Q: The target is a phosphotyrosine protein phosphatase I domain-containing protein from the PVC group: MLNEETEKWRVLFVCGRNQWRSPTGEKLYENDQRMLVRSAGLRASSRRKLAAADIEWADVIFVMEAEQMKRIREGYRDLLGGIQLVNLEIPDEYQYMDPELIELLRAGVESWWEE

The starting antibody Fv, numbered sequentially along its heavy (HC) and light (LC) chains, is: VH: QVQLQESGPGLVKPSQTLSLTCSFSGFSLTEPSVIVGWIRQPSGKGLEWLAHINSTDLKRYNPSLKSRLTISKDTSKNQVSLKITSVTAADTAVYFCAHLDTEDSFDDYWGQGTLVTVSS VL: DIQMTQSTSSLSASVGDRVTITCRASQSIMGSVNWYQQKPGKAVKLLIYYANNLYSGVPSRFSGSGSGTDYTLTISSLQQEDFATYFCQQPKVIPLTFGQGTKLEIK

Predicted complex (target, then binder):
């Protein structure tokens, strides 16, 4: 694994359009000393569209739903070696920085960190 | 075809509870990425979002009105209801229900609205 | 709360004109803006979502642009059926908020 070469984990949050769920994850951890963070969306109409360079950069990719994980595996199979892909199971119900979304993101990311 | 239709009392006296029902077809609240909400428009004024509800019964309310609002659904009847307690003349408006856009959904559809007048 | 401001409450224009309607958010909304059309007695219709995406079934004479806090709706060649009130709306944060509306009238 090459993820420790920078002393920080490169964390990529992905959701459908990068409007609500993944930008909230990025905002929550933007100043966290353990991590460098990015966010992106899978759909063409995304605020910031996921690119191959993001996959190549990441040590771990947090997605919100199983379909998103499937689309990343199908679209970027050759780039995913050595990358952890984690589904946070956060449904499409929350606007940006919703307090319940914040709690769900923190619970999922911190649970992953402790493993 | 997605359609939404509001029904309400037309006239309500001050201090009473206003009850509204949205009946819809062409989608179900059992589907993911579905939100149904209520928006109102006082005469000659702008639109004000009141509340919305999704398929998992998650509810969000406009903070300025939260203590007076109750949203609920009956999934089997394809209905969403709104109650507003302790109404005043300021609650006189056209009330719309709408299927609202989500992060992953492209669908946005509104009913034609129903006028509610609060008058002694 | 994010305030949405449409500084022009009404516009007069003729069929065939190019019309631009503006909307300003009180803070950056990163393209999270929708545009709606309202006619009396009719359902409100979405025209543009997320700043510049044309909603299905909307004529191509409608377009949206902008970034940060400043957004515009443009009608490239005004038609008779386009005389209506137009609202911007931010779907990004609760409470969801609308601009005051811009009424487009026949000159």
């Amino acid at each position: 694994m090459l993820n420790e070469e920078t002393e920080k984990w490169r964390v990529l949050f992905v959701c459908g359009r990068n409007q609500w769920r993944s930008p909230t994850g990025e905002k929550l951890y933007e100043n966290d000393q353990r991590m460098l963070v990015r966010s992106a969306g899978l759909r063409a109409s995304s605020r910031r569209k996921l690119a191959a360079a993001d996959i190549e950069w990441a040590d771990v990719i947090f997605v919100m739903e199983a379909e998103q994980m499937k689309r990343i595996r199908e679209g970027y199979r050759d780039l995913l070696g050595g990358i952890q892909l984690v589904n946070l199971e956060i449904p499409d119900e929350y606007q940006y920085m919703d307090p319940e979304l914040i709690e769900l993101l923190r619970a999922g990311v911190e649970s992953w960190w402790e493993e | 075809q997605v359609q939404l239709q509001e029904s309400g009392p037309g006239l309500v006296k001050p201090s009473q509870t206003l009850s509204l029902t949205c009946s819809f077809s062409g989608f179900s609240l059992t589907e993911p990425s579905v939100i149904v909400g209520w928006i109102r428009q006082p005469s000659g004024k702008g639109l004000e979002w009141l509340a919305h509800i999704n398929s998992t019964d998650l509810k969000r309310y406009n903070p300025s009105l939260k203590s007076r609002l109750t949203i609920s659904k009956d999934t089997s009847k394809n209905q969403v209801s709104l109650k507003i307690t302790s109404v005043t003349a300021a609650d006189t408006a056209v009330y719309f229900c709408a299927h609202l856009d989500t992060e992953d959904s492209f669908d946005d559809y509104w009913g034609q609205g129903t006028l509610v007048t609060v008058s002694s | 709360d994010i305030q949405m401001t449409q500084s022009t409450s009404s516009l007069s224009a003729s069929v065939g004109d190019r019309v631009t309607i503006t909307c300003r958010a009180s803070q950056s909304i990163m393209g999270s803006v929708n545009w709606y059309q309202q006619k009396p007695g009719k359902a409100v219709k979405l025209l543009i979502y997320y700043a510049n995406n044309l909603y299905s079934g909307v004529p191509s004479r409608f377009s949206g642009s902008g970034s940060g806090t400043d957004y515009t709706l443009t009608i490239s060649s005004l038609q008779q059926e386009d005389f209506a009130t137009y609202f911007c709306q931010q779907p990004k944060v609760i409470p969801l908020t609308f601009g005051q509306g811009t009424k487009l009238e026949i000159k």

A: All structures and outcomes here are computed, not measured.

Q: What does HC D104W do?

A: HC D104 forms a salt bridge with target R21 and a backbone hydrogen bond to target D92. With tryptophan, computed binding goes down sharply. The variant cannot be placed reliably, so its contacts are unknown, but lost charge and added bulk are plausible causes.

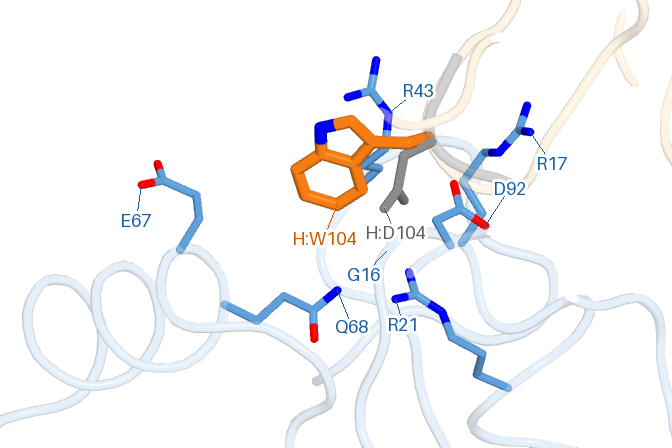
HC D104W near target R17, R21, R43 and D92, with the old side chain gray, the new one orange and target residues blue. Dashes in these pictures mark polar contacts in a single prediction; some don't hold up in repeat predictions, and the text doesn't count them.

Q: And HC D104E+F106D?

A: HC D104 pairs with target R21, while HC F106 rests against target R17. Computed binding goes up by a wide margin, and this variant becomes the parent. The longer HC E104 keeps the salt bridge and adds hydrogen bonds to target Q68 and the G16 backbone. HC D106 forms salt bridges with target R17 and R43. Acids seem to suit this arginine-rich patch, though neither substitution can be credited alone.

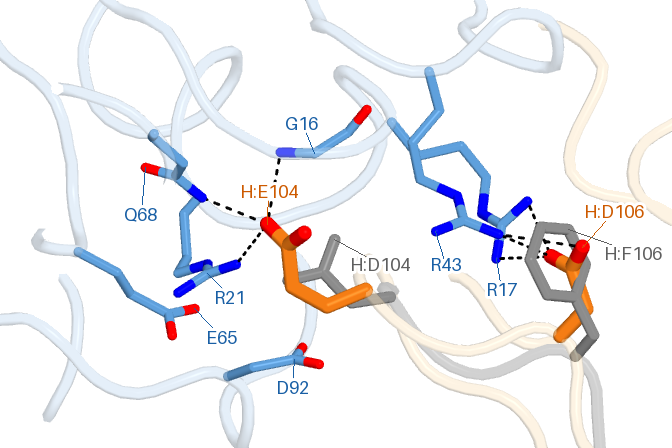
HC D104E+F106D with target G16, R17, R21, R43 and Q68.

Q: What happens with HC R60N+E104N?

A: HC R60 pairs with target D98 and E100, and HC E104 with target R21. Computed binding goes down, so the parent stays. HC N60 only grazes target D98, and HC N104 hydrogen-bonds to target E65 and D92. Neutral amides probably cannot make up for the missing salt bridges.

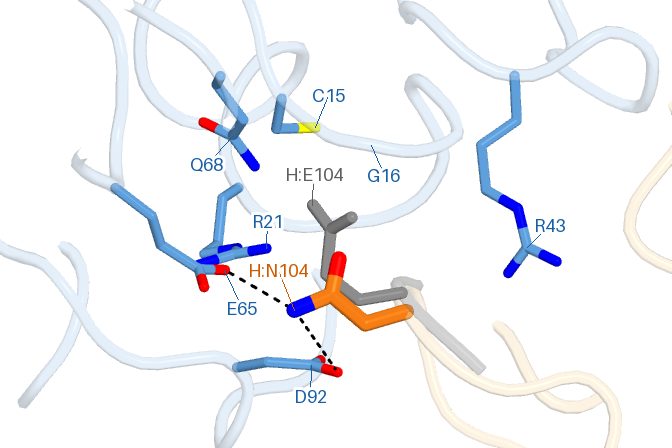
HC E104N among target R21, E65, Q68 and D92.

Q: How about HC L58Y + LC P91H?

A: HC L58 lies against target E93 and Y94, and the LC P91 backbone hydrogen-bonds to target W20. Here computed binding goes down. The tyrosine touches target Y94 and E100 and bonds to D98, while the histidine keeps the backbone bond and leans on target W20. However, HC R60 loses its salt bridge to target E100, so the new contacts may come at the expense of a better one.

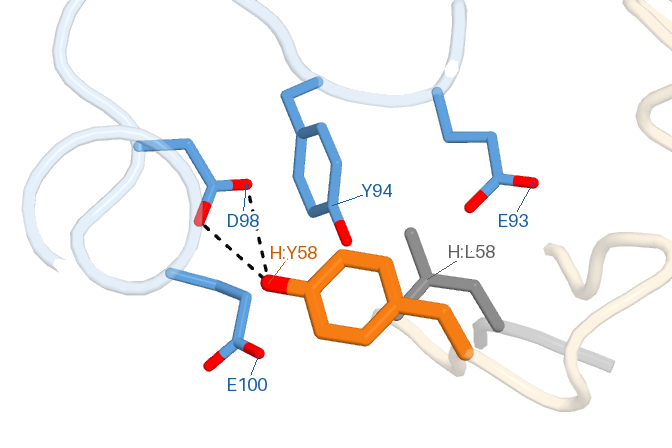
HC L58Y beside target E93, Y94, D98 and E100.

Q: What about LC K92L by itself?

A: LC K92 sits against target Y96, and their backbones share a hydrogen bond. Computed binding goes up, and the leucine is carried forward. It keeps both contacts, and its nonpolar side chain may be a better neighbor for the aromatic ring. Elsewhere, HC D101 gains a salt bridge to target R17, LC Y49 meets target S45, and LC Y50 bonds to the target N18 backbone.

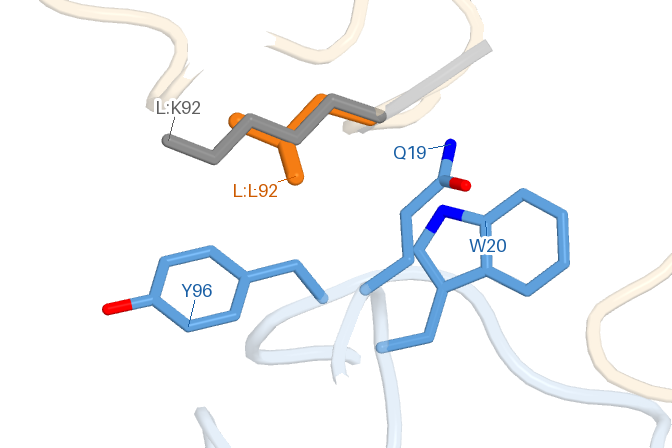
LC K92L with target Q19, W20 and Y96.

Q: How does LC Y49Q+I94N compare?

A: LC Y49, in the framework, touches target R17 and S45, and LC I94 touches target Q95. Computed binding holds about level, and the parent is kept. LC Q49 has no lasting contact, whereas LC N94 adds a hydrogen bond to target Q95. The loss and gain may cancel, or both may matter little.

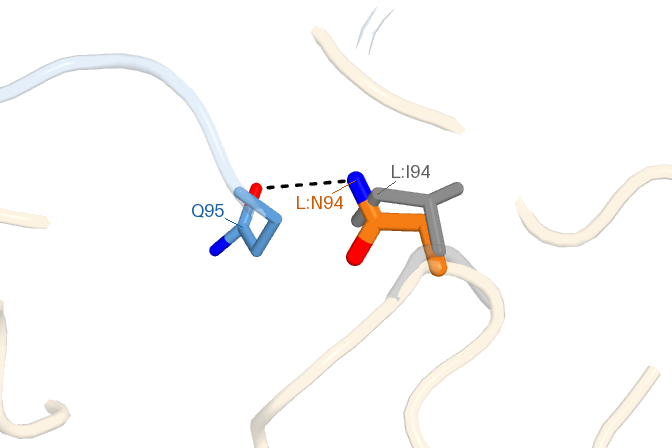
LC I94N next to target Q95.

Q: What comes of HC T102I + LC N53D?

A: HC T102 hydrogen-bonds to target D92 and, through its backbone, to target R17. LC N53 rests on target S45. Computed binding goes down steeply. The isoleucine contacts target W20 and D92 but has no hydroxyl for the D92 bond, and the aspartate hardly reaches target S45. Neighboring HC E103 also loses backbone bonds to target R43 and D92. A disturbed CDR-H3 network is one possible cause, but the LC substitution may contribute.

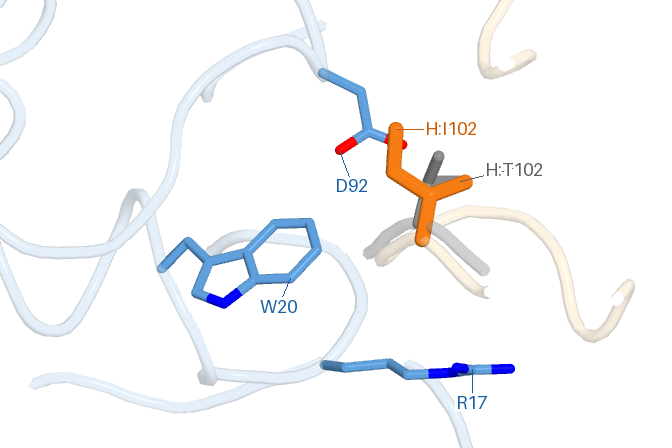
HC T102I with target R17, W20 and D92.

Q: And HC N54S+D101L?

A: HC N54 hydrogen-bonds to target E93, and HC D101 pairs with target R17. Computed binding goes up, making this the new parent. The serine preserves the bond to target E93, the leucine merely brushes target W20, and HC E104 regains a backbone bond to target R43. With a salt bridge gone, the contacts do not readily explain the gain.

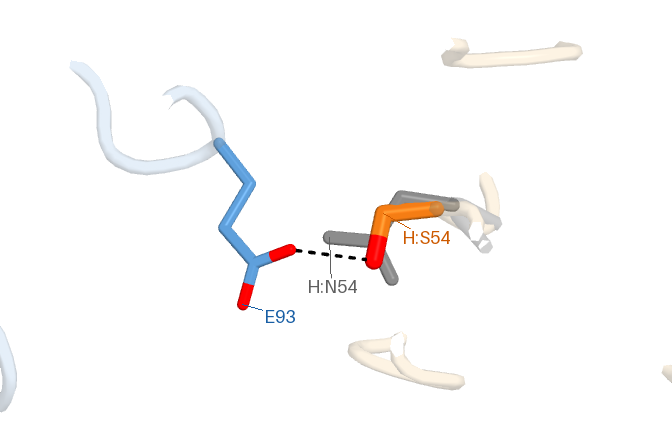
HC N54S beside target E93.

Q: What is the effect of HC L58N?

A: The leucine, in CDR-H2, lies against target E93 and Y94. Computed binding is essentially unchanged, so leucine stays. The asparagine still touches target E93 and trades the Y94 contact for a hydrogen bond to target E100, apparently an even exchange.

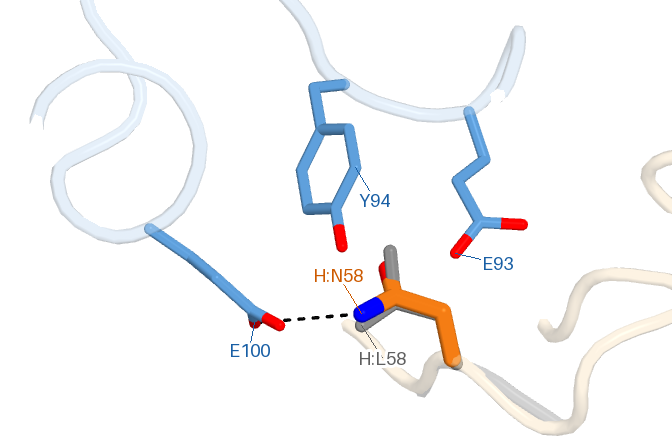
HC L58N with target E93, Y94 and E100.

Q: What about HC S105G + LC M30L?

A: HC S105 bonds through its backbone to target R17, and LC M30 touches target R47 and Y96. There is no clear shift in computed binding, and neither substitution is kept. Glycine makes the same backbone bond, which needs no side chain. The leucine retains only target Y96, suggesting that the R47 contact is dispensable.

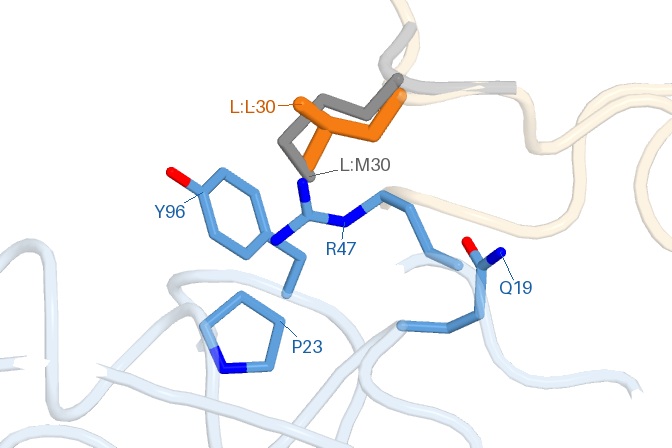
LC M30L near target Q19, P23, R47 and Y96.

Q: How does HC L58K+E103Y fare?

A: HC L58 touches target E93 and Y94. HC E103 nestles against target C15 and R17, hydrogen-bonds to the backbone of target Q19, W20 and R21, and forms a salt bridge with R21. Computed binding goes far down. Although the lysine pairs with target E100, the tyrosine loses the R21 salt bridge and, of those three backbone bonds, keeps only the one to target W20. This pocket probably prefers a compact anion to a bulky ring, though the tyrosine is not tested alone.

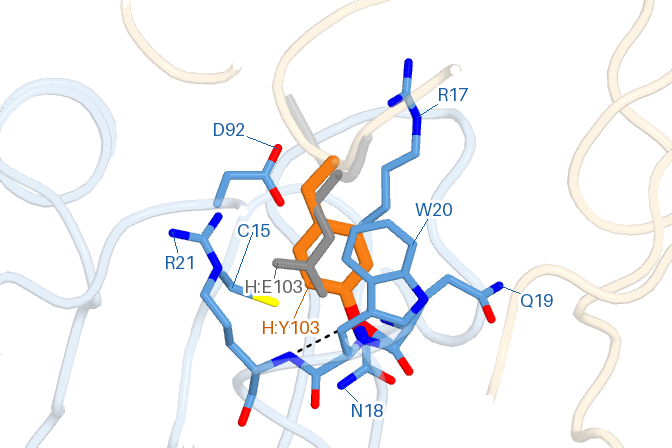
HC E103Y among target C15, R17, Q19, W20 and R21.

Q: And HC T102F+E103D?

A: HC T102 touches target W20 and bonds to target R17 and D92, while HC E103 fills the pocket just described. Computed binding stays about the same, and the parent stands. The phenylalanine spreads over target W20, D92, E93 and Q95. The aspartate keeps the salt bridge to target R21 and bonds to the backbone of target G16, R17 and Q19, while HC E104 switches from target R21 to R71. A shorter acid seems workable here, and the threonine hydroxyl is not essential in this combination.

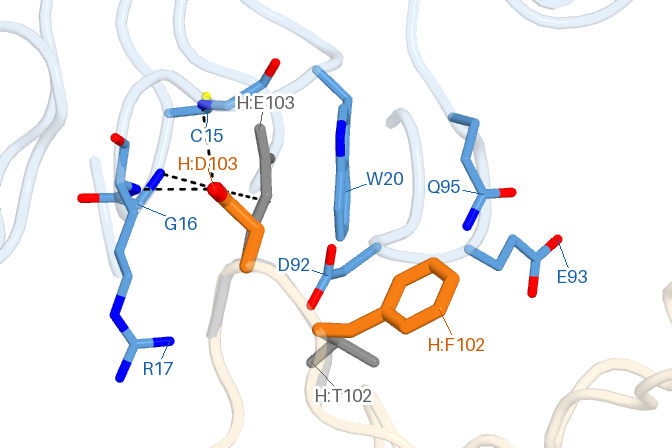
HC T102F+E103D with target G16, R17, Q19, W20, D92 and Q95.

Q: What does LC L92V do?

A: LC L92 lies against target Y96 and shares a backbone bond with it. With valine, computed binding goes down. Both contacts survive and one with target W20 appears, but HC T102 and HC E103 lose backbone bonds to target R17 and R43, respectively. Branching close to the backbone may alter the fit around target W20 and unsettle CDR-H3.

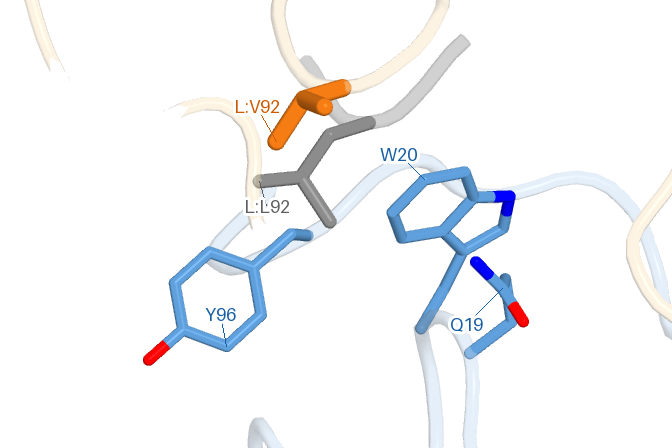
LC L92V beside target Q19, W20 and Y96.

Q: How about HC S33A + LC L92Y?

A: HC S33 hydrogen-bonds to target D92, and LC L92 has its two contacts with target Y96. Computed binding goes down for this pair. The alanine touches target D92 without bonding, while the tyrosine keeps both Y96 contacts and LC M30 loses its own. The missing serine hydroxyl, crowding by the ring, or both could be responsible.

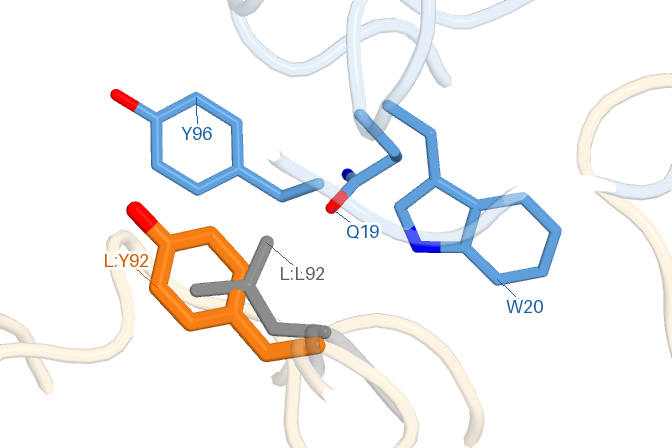
LC L92Y near target Q19, W20 and Y96.

Q: And HC S105Q?

A: HC S105 reaches target R17 through a backbone hydrogen bond. Computed binding holds steady, and serine stays. Glutamine makes the same bond, as glycine does, so the side chain seems to matter little.

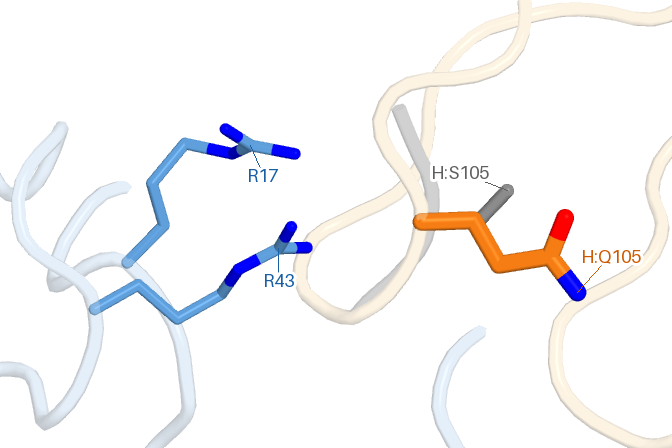
HC S105Q with target R17 and R43.

Q: Which variant ranks highest overall?

A: The one carrying HC N54S+D101L+D104E+F106D and LC K92L. Its computed binding is far above the start's, and its interface is predicted with confidence. Its sequence is: VH: QVQLQESGPGLVKPSQTLSLTCSFSGFSLTEPSVIVGWIRQPSGKGLEWLAHISSTDLKRYNPSLKSRLTISKDTSKNQVSLKITSVTAADTAVYFCAHLLTEESDDDYWGQGTLVTVSS VL: DIQMTQSTSSLSASVGDRVTITCRASQSIMGSVNWYQQKPGKAVKLLIYYANNLYSGVPSRFSGSGSGTDYTLTISSLQQEDFATYFCQQPLVIPLTFGQGTKLEIK

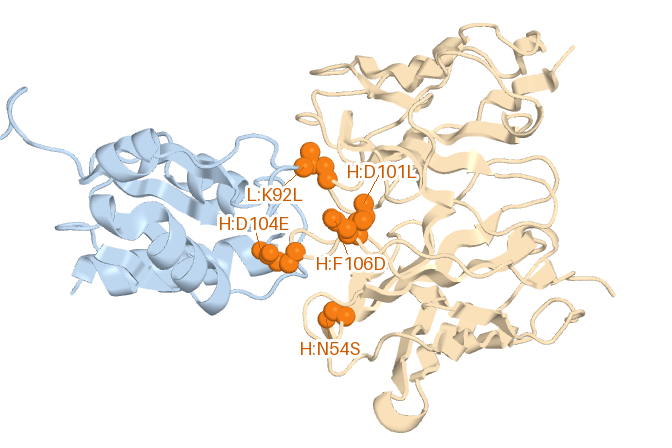
The whole final complex, with the target pale blue, the binder pale orange and side chains that differ from the start as orange spheres.

Q: What does this target want from a binder?

A: The predictions favor an acidic CDR-H3: glutamate or possibly aspartate at HC 103 against the target's backbone and R21, glutamate at HC 104 reaching target R21 and Q68, and aspartate at HC 106 pairing with target R17 and R43. The target's acidic stretch suits small hydrogen-bond donors at HC 33, 54 and 56 facing its D92 and E93, and arginine at HC 60 facing its D98 and E100. At LC 92, against target Y96, leucine is favored over lysine or valine.

HC 105 accepts varied side chains, and HC 58 accepts asparagine. The predictions argue against large aromatics at HC 103 or 104, against neutralizing HC 60 and 104 together, and against adding contacts at the cost of the CDR-H3 hydrogen-bond network.